A surface lined with aspartates, glutamates and histidines is costly to strip of water, so a binder must replace that water with well-placed charges and hydrogen bonds. This is the problem posed by the site on the target, a Zn-dependent hydrolase (glyoxylase) from Pseudonocardiaceae. All structures and binding effects described here are computed, and none is measured.

Target sequence: MNHAAVGRWIELGDGVFARRYSELDLSVGLVLGTERCLVVDTRGDAEQGAEFAAAVREITPLPWTVVLTHDHYDHAHGVSAFLPCAVWAHQACWDALQDVEQVRDRMSARVVESDTELDLGGRRVLLRHPGVAHTAGDVVVHVPDVGVLFAGDLVEHVPGGSFSAESFGDDTALAGWPAALSALLELDITTVVPGHGEPTDPEFIRTCRDILSALLTLRRAVRAGELTHADAVARSPLPEDVTLAALTKPVA

Starting nanobody (VHH): QVQLVETGGGLVQAGGSLRLSCAASGRVSRFQAMAWFRQAPGTEREFVALIFRGGSTYYADSVKGRFVISRDNDKNMAYLQMNSLKSEDTAIYYCGAGNSRRSYLFVKPDRVQYWGQGTQVTVSS

Backbone model:
């Protein structure tokens, strides 16, 4: 099987790519400068990471650096295939990876603060933490010259709409997620690459924000004893299983 | 209401093979992670293998190359194909499952959300 059969490249602008995988409907990224490239996420284990690294080498021989949008296995656990190189992540992402020995070895870890700028050679890339939302350590990658945003799982564009039951976990802060999306909408962007699903646009971010705000309102009413879970499901913009995951899994 | 039921255990000669199955039932239809652990008498429960919904797999060093974990997401099943069995593989084998993408189940049993009852595997010389 050749590498083209496993994943699909989408060029989003000059030298800016998403790579799409059928497993988990995953999206990862590649940003080329003149001196180096940035790899956005790494797939879910060493074998998957090696496939992605080989696919990147079919595009460019440039030296790479990596950014992890968050700590979930399907984004972070392929990082070893790219080492040695600088790897960027939010401190909370590094904290979450501390118990994952295959990922956390003697690599050149770098910390994304609220805003961090990288220069890839004639191309500026902004790494941003928009607040605690999908996880405590979400990072987005903004490529201003082409208006592309890699949003990680702050934005999900799954078949049938937006979020799935898997979008919400006990490490999710539902309360902070709408504000994080509002922060993304302040950026000058035209194309949004979700963590799962096809590339989309900023209007979809507004749709996701509105959905999350509605879910947060329903969760508050259920926790206050004003609605049952059945009532909340009936009023929800999402299917029953997705609604129940959103209302019950996140603590915050 | 989640139940995990292991099958396929038994007595086998050294060098032989067994295939364990884990069936999940109840209203939880999609586990993010399914794993196998084992426990021999007088020891702590130890990690054997882990598979995520997306197909990513991890193995304990002691079983790499001999055991293969797989899953059928539509049937909510996990399997452990155990080849080239050794007497040291004798243990009760437990199926574990969880819904978190952040946790890597193979390291610590206390991260497993749901456990099965276990199935005995005995490897005779």
């Amino acid at each position: 099987m050749n590498h083209a059969a496993v994943g699909r490249w989408i060029e989003l602008g000059d030298g800016v790519f998403a790579r799409r995988y059928s497993e988990l409907d995953l999206s990862v990224g590649l940003v080329l400068g003149t001196e180096r490239c940035l790899v956005v996420d790494t797939r879910g284990d060493a074998e998957q990471g090696a496939e992605f690294a080989a696919a990147v080498r079919e595009i460019t021989p440039l030296p790479w650096t990596v950014v992890l949008t968050h700590d979930h296995y399907d984004h972070a656990h392929g990082v070893s295939a790219f080492l040695p190189c600088a790897v960027w992540a939010h401190q909370a992402c590094w904290d979450a990876l501390q118990d994952v020995e295959q990922v956390r070895d003697r690599m050149s870890a770098r910390v994304v603060e609220s805003d961090t700028e990288l220069d890839l050679g004639g191309r500026r890339v902004l790494l941003r933490h928009p607040g605690v939302a999908h996880t405590a350590g979400d990072v987005v990658v903004h490529v201003p010259d082409v208006g592309v945003l890699f949003a990680g799982d702050l934005v999900e564009h799954v078949p049938g709409g937006s979020f799935s039951a898997e979008s919400f976990g006990d490490d999710t802060a539902l309360a902070g997620w709408p504000a994080a999306l509002s922060a993304l909408l302040e950026l000058d962007i035209t194309t949004v690459v979700p963590g799962h699903g096809e590339p989309t646009d900023p209007e979809f971010i507004r749709t996701c924000r509105d959905i999350l705000s509605a879910l947060l309102t329903l969760r508050r009413a259920v926790r206050a004893g004003e609605l049952t879970h059945a009532d909340a499901v009936a009023r929800s913009p999402l299917p029953e299983d997705v609604t129940l995951a959103a209302l019950t899994k996140p603590v915050a | 209401q989640v139940q995990l039921v292991e099958t396929g255990g038994g007595l086998v000669q050294a060098g032989g093979s067994l295939r364990l199955s884990c069936a999940a039932s109840g209203r939880v239809s999609r586990f993010q992670a399914m794993a196998w652990f084992r426990q021999a008498p007088g020891t702590e429960r130890e990690f054997v293998a882990l598979i995520f919904r997306g197909g990513s797999t991890y193995y304990a060093d002691s079983v790499k190359g001999r055991f293969v974990i797989s899953r059928d997401n539509d049937k909510n099943m996990a399997y452990l194909q155990m080849n080239s069995l050794k007497s040291e593989d004798t243990a009760i084998y437990y199926c574990g499952a969880g819904n978190s993408r952040r946790s890597y189940l193979f390291v610590k049993p206390d991260r497993v959300q749901y456990w099965g009852q276990g199935t005995q595997v005995t490897v005779s010389s």

Numbering is sequential along each chain. In the starting model, binder Arg101 in CDR3 forms salt bridges with target Asp74 and Asp153 and lies against His72 and Tyr73. Binder Gln32 in CDR1 and Phe52, Gly54 and Ser56 in CDR2 also contact that tyrosine. Each round modifies the working design, the best so far, and is compared with it.

## Round 1

Gln32Ile/Phe52Leu/Ser56His/Arg101Lys decreases predicted affinity. Isoleucine cannot keep the glutamine's hydrogen bond to target Tyr73, leucine offers that ring no aromatic partner, and lysine has fewer hydrogen-bond donors than arginine. These are possible causes only, because the variant cannot be placed confidently on the target.

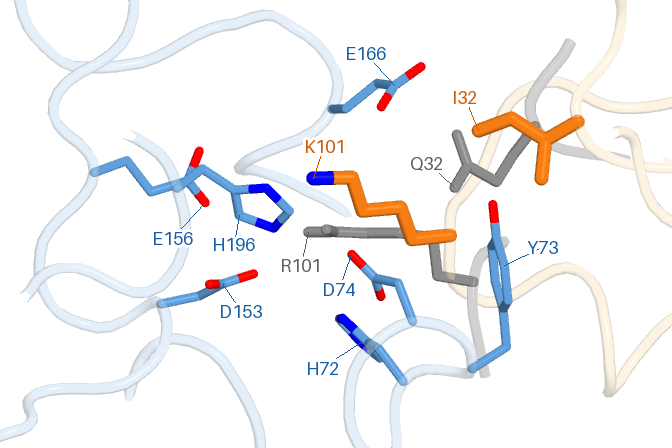
Arg101Lys and Gln32Ile, with old side chains gray, new ones orange and target residues, including Tyr73 and Asp74, blue. Each close-up shows one of several predicted models, with close polar atoms joined by dashes; the text goes by what most predictions agree on, which may be fewer bonds.

## Round 2

Predicted affinity decreases with Ser56Gly/Tyr58Ala/Arg102Leu/Phe106Tyr. Binder Ser56 and Tyr58 originally hydrogen-bond to the backbone of target Gly44, and binder Arg102 pairs with target Asp170. No reliable pose emerges, but losing these three polar groups is a plausible cost.

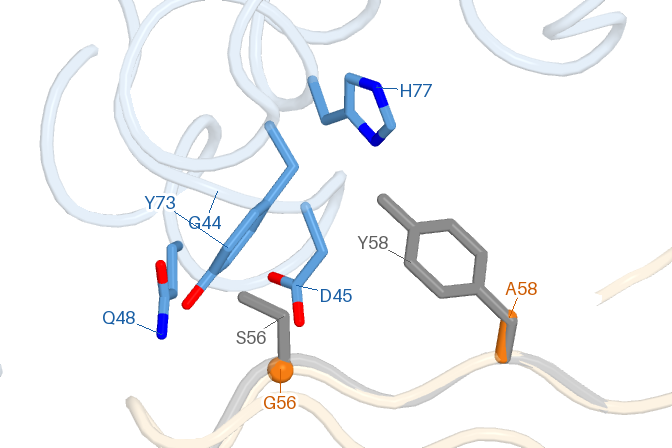
Ser56Gly and Tyr58Ala overlaid on the earlier pose, near target Gly44, Asp45 and His77.

## Round 3

With Phe52Tyr/Gly54Asp/Asn99Arg, predicted affinity decreases. The first two substitutions add a hydroxyl and a carboxylate where the binder meets target Tyr73, whereas binder Asn99 has no stable contact to lose. The new contacts are uncertain, though an added acid may suit this acidic site poorly.

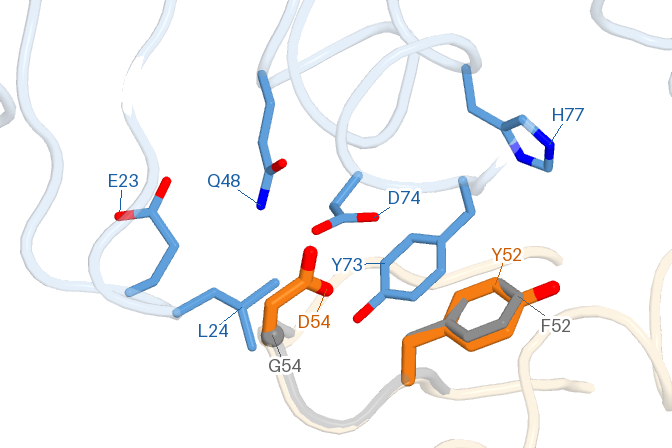
Gly54Asp and Phe52Tyr overlaid on the earlier pose, near target Glu23, Gln48 and Tyr73.

## Round 4

Phe52Lys/Gly54Leu/Arg101Gln/Lys108His also decreases predicted affinity. Neutral glutamine cannot reproduce the salt bridges of binder Arg101, and position 52 loses the ring that rests on target Tyr73. Either could matter, but the binding mode is unresolved.

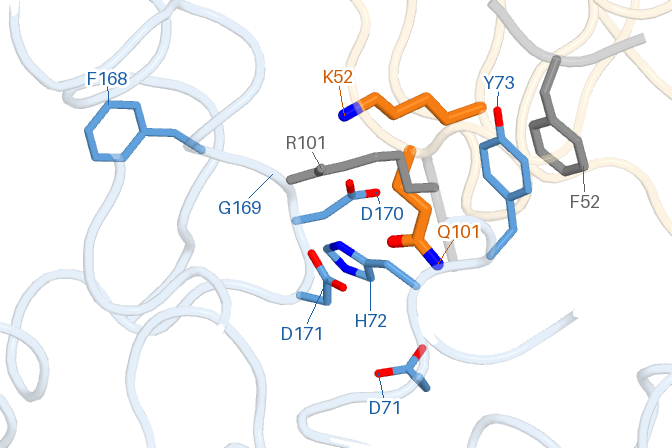
Arg101Gln and Phe52Lys with target His72, Tyr73 and Asp170.

## Round 5

Combining Gly54Ala/Tyr58Phe/Arg101Phe/Tyr104His decreases predicted affinity. Binder position 58 loses its hydrogen-bonding hydroxyl, and a phenyl ring at 101 would leave target Asp74 and Asp153 without their positive partner. Without a dependable model of the complex, this explanation remains an inference.

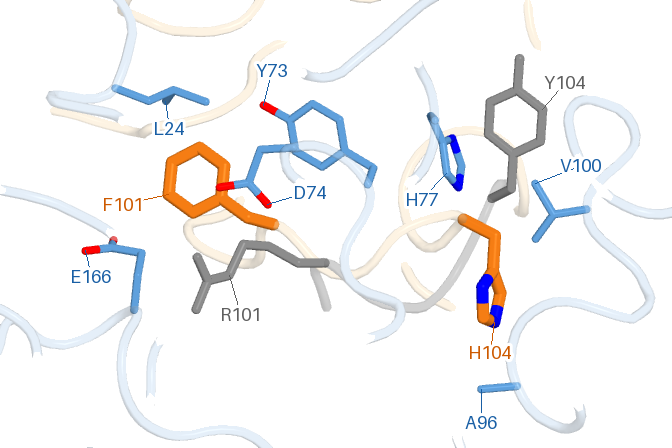
Arg101Phe and Tyr104His with target Tyr73, Asp74 and His77.

## Round 6

For Phe52Val/Tyr58Arg/Arg102Val, predicted affinity decreases. The valines remove an aromatic contact with target Tyr73 and a salt bridge to target Asp170. Arginine at binder position 58 apparently does not compensate, although its placement is unknown.

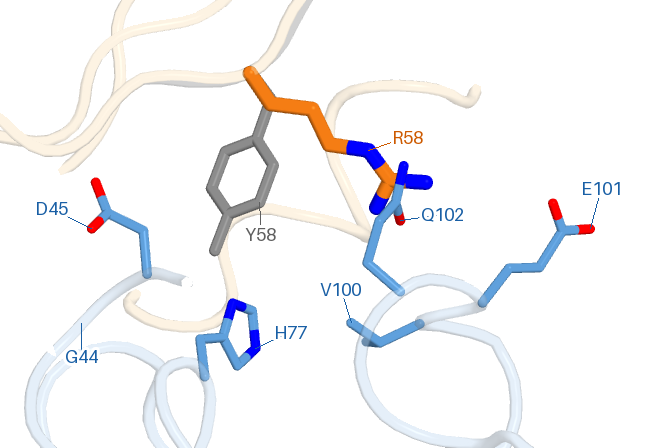
Tyr58Arg overlaid on the earlier pose, near target Gly44, Asp45 and His77.

## Round 7

Tyr58Asp/Ser100Arg/Arg102Lys brings a decrease in predicted affinity. Aspartate is probably too short to reach the tyrosine's partners, target Gly44 and His77. The other substitutions offer positive charges near target Asp170, but the pose is too uncertain to show whether they pair with it.

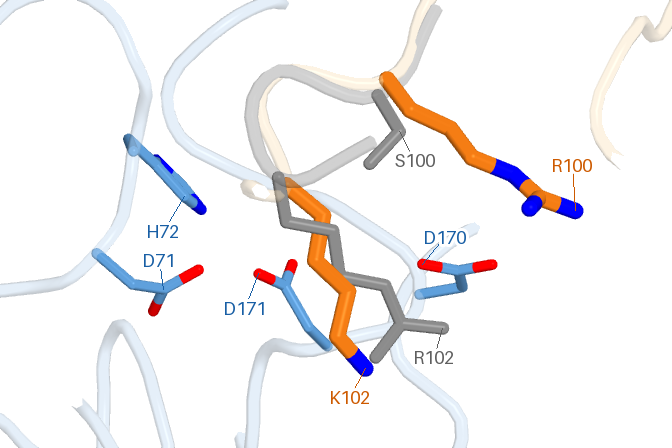
Arg102Lys and Ser100Arg with target Asp71, Asp170 and Asp171.

## Round 8

Predicted affinity decreases after Gly54Ser/Thr57Ser/Arg101Lys/Arg111His. Lysine preserves the charge at binder position 101, but lacks the flat guanidinium group that can engage several partners at once. Geometry may therefore matter alongside charge, though four substitutions and an unsettled pose prevent firm attribution.

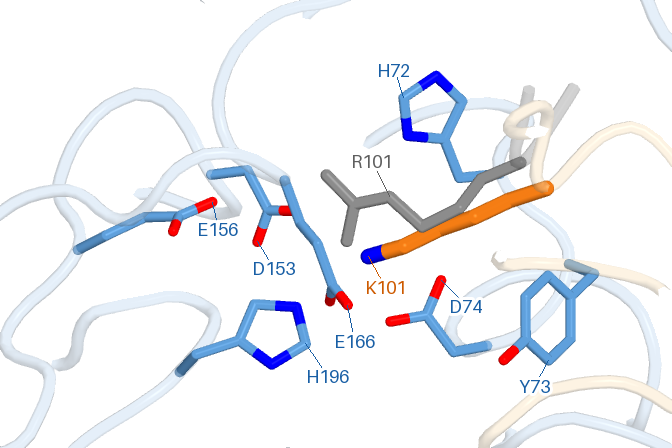
Arg101Lys overlaid on the earlier pose, near target His72, Asp74 and Asp153.

## Round 9

Gln32Arg/Ser56Gly/Tyr58Trp/Phe106Tyr decreases predicted affinity. Glycine gives up the serine's packing against target Asp45 and Tyr73, while the bulkier residues at binder positions 32 and 58 may disturb existing hydrogen bonds. Their new contacts cannot be assigned.

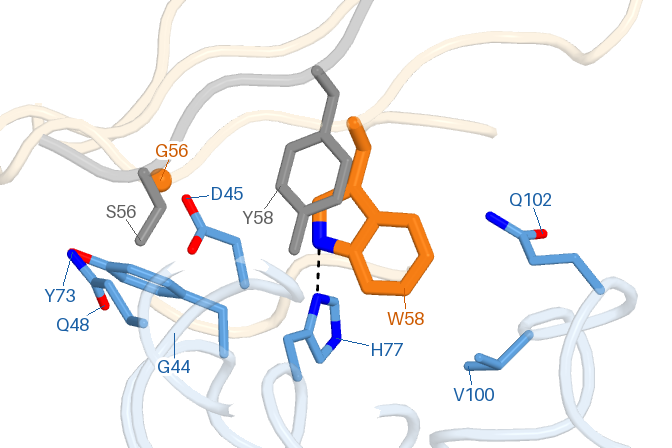
Tyr58Trp and Ser56Gly with target Gly44, Asp45, Tyr73 and His77.

## Round 10

The result of Arg53Asn/Tyr58Ser/Arg101Leu/Val107Tyr is a decrease in predicted affinity. Binder Arg53 originally pairs with target Glu166, so replacing it along with Arg101 removes two salt-bridging side chains. Poorer charge complementarity is a likely contributor, though no trustworthy pose confirms it.

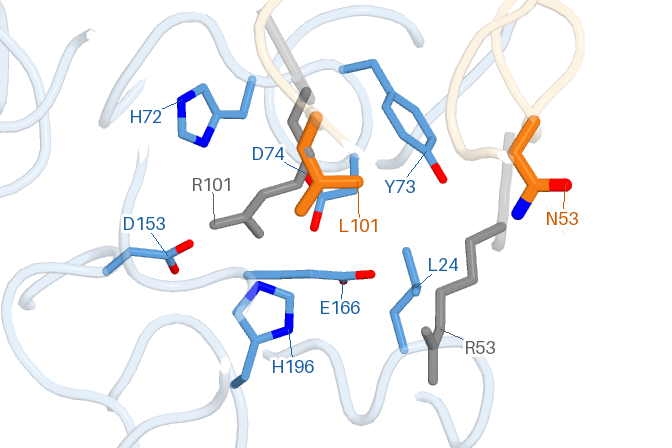
Arg101Leu and Arg53Asn with target Asp74, Asp153 and Glu166.

## Round 11

With Ser56Phe/Tyr58Phe/Arg102Lys, predicted affinity decreases. Both binder hydroxyls that bond to target Gly44 disappear, and the partner of target Asp170 shortens. The new arrangement is unclear, but nonpolar rings may fit this polar patch badly.

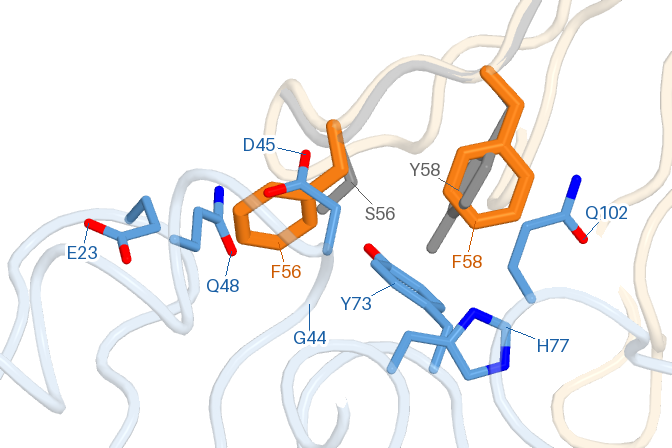
Ser56Phe and Tyr58Phe overlaid on the earlier pose, near target Gly44, Asp45 and His77.

## Round 12

Gln32Leu/Arg53His/Ser56Leu/Val107Lys decreases predicted affinity, leaving the starting sequence as the working design. Leucine side chains cannot hydrogen-bond to target Tyr73 or Gly44, and mostly neutral histidine is a weak partner for target Glu166. These losses are inferred, since the variant has no well-defined placement.

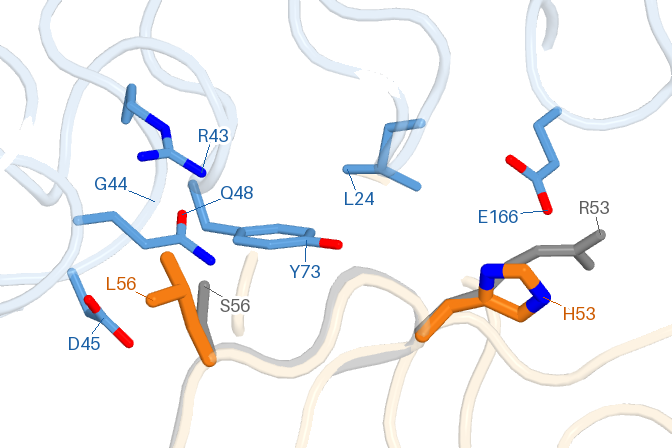
Ser56Leu and Arg53His overlaid on the earlier pose, near target Gly44, Tyr73 and Glu166.

## Round 13

Leu105Asn/Val107Pro/Gln113Ser increases predicted affinity, and all three substitutions enter the working design. None of the replaced CDR3 residues holds a stable contact. The new Asn105 hydrogen-bonds to the backbone of target Glu101, while binder Pro107 and Ser113 make no lasting contact.

Elsewhere, binder Gln32 gains packing against target Glu166, as does binder Arg53 against target Leu24. Target Asp45 gains a hydrogen bond from binder Ser56 and loses one from the Thr57 backbone. An amide suits exposed backbone, and proline may stiffen the loop, but their contributions cannot be separated.

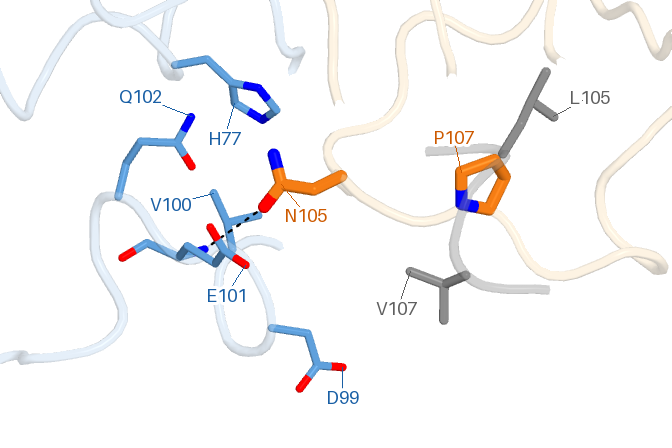
Leu105Asn and Val107Pro near target Asp99, Val100 and Glu101, with the old binder overlaid on the new pose.

## Round 14

Predicted affinity decreases sharply with Gln32Phe/Phe52Asp/Gly54Asp/Ser56His. In the working design, binder Gln32 hydrogen-bonds to target Tyr73 and Glu166, and the Gly54 backbone to target Gln48. The variant removes that glutamine's amide and the ring at 52, and brings two carboxylates toward an acidic surface. Repulsion and lost contacts are plausible causes, although no reliable complex is obtained.

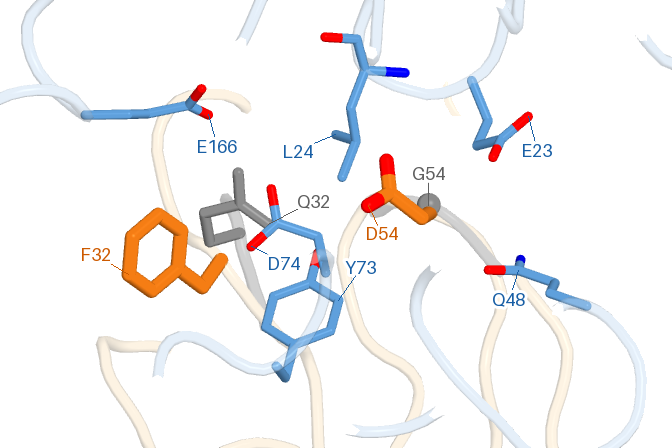
Gly54Asp and Gln32Phe overlaid on the earlier pose, near target Gln48, Tyr73 and Glu166.

## Round 15

Gly54Ser/Arg101Lys/Ser103Tyr decreases predicted affinity. Binder Arg101 by now bridges target Asp74, Asp153 and Glu156, and binder Ser103 hydrogen-bonds to target His77 and the Asp71 backbone. Lysine may not span the three acids, and tyrosine may crowd the serine's niche, but the variant's contacts are undetermined.

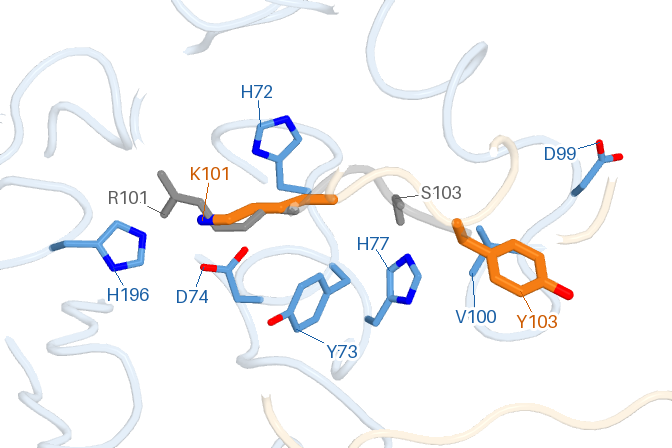
Arg101Lys and Ser103Tyr with target His72, Asp74 and His77.

## Round 16

With Ser56His/Asn99Arg/Phe106Lys/Val112Ile, predicted affinity increases greatly, and all four substitutions are kept. Binder Asn99 only grazes target Lys249, whereas Arg99 hydrogen-bonds to the backbones of target Phe168, Ala245 and Thr248. It also lies against target Gly169 and Ala245 and bonds through its own backbone to Asp170. A long side chain with several donors seems well suited to this cluster of carbonyls.

Binder His56 keeps the serine's contacts with target Asp45 and Tyr73, but not with Gly44. Binder Lys106 and Ile112, like their predecessors, have no persistent contacts. The pose also shifts. Binder Arg27 trades a salt bridge with target Glu240 for packing against His229 and Leu244, and binder Val28 meets target Thr248. Binder Gln32 loses its bond to target Tyr73, and binder Arg53 leaves target Leu24.

Arg99 is the likeliest contributor, but no variant isolates it. Asn99Arg and Ser56His each appear in earlier rejected combinations, so a group's outcome need not apply to every member.

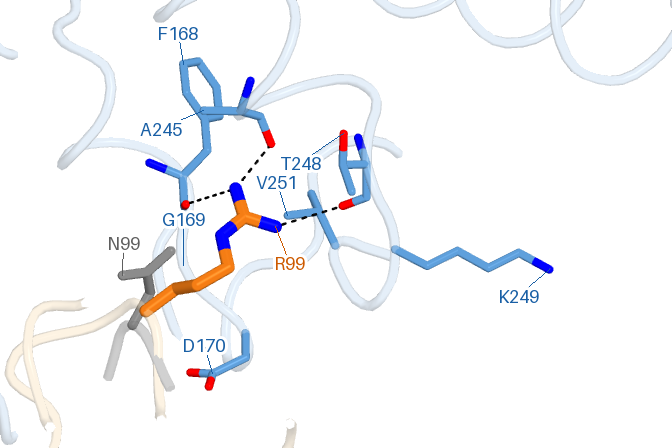
Asn99Arg near target Phe168, Asp170, Ala245 and Thr248, with the old binder overlaid on the new pose.

## The resulting design

The best design overall is that of round 16, carrying Ser56His/Asn99Arg/Leu105Asn/Phe106Lys/Val107Pro/Val112Ile/Gln113Ser. Its predicted affinity is far higher than that of the start, and its interface is modelled with moderate confidence.

Final sequence: QVQLVETGGGLVQAGGSLRLSCAASGRVSRFQAMAWFRQAPGTEREFVALIFRGGHTYYADSVKGRFVISRDNDKNMAYLQMNSLKSEDTAIYYCGAGRSRRSYNKPKPDRISYWGQGTQVTVSS

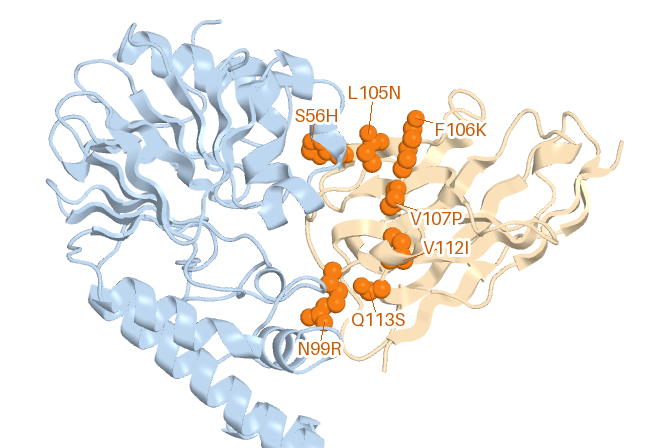
The final complex, with the target pale blue, the binder pale orange and side chains that differ from the start as orange spheres.

## What the target wants

The predictions favor a CDR3 with arginine at 101, facing target His72, Tyr73, Asp74 and Glu166, and arginine at 99, reaching the target backbone. Small polar residues support them in the final model: binder Ser100 and Ser113 bond to target Asp170, Ser103 to target Asp71, His77 and Gln98, and Asn105 lies against target Asp99. Binder Arg102 rests on target Asp171.

Outside CDR3, the favored arrangement sets binder Phe52 against target Tyr73, a hydrogen-bonding histidine or serine at 56 beside target Asp45, and Gln32 at target Glu166.

The predictions disfavor combinations that replace Arg101, even with lysine, add acids to CDR2, or exchange polar contacts for hydrophobic side chains. Every set that alters binder Gln32, Phe52, Arg53, Gly54, Tyr58 or Arg102 also decreases predicted affinity, so these are best retained, with the caution that none is tested alone.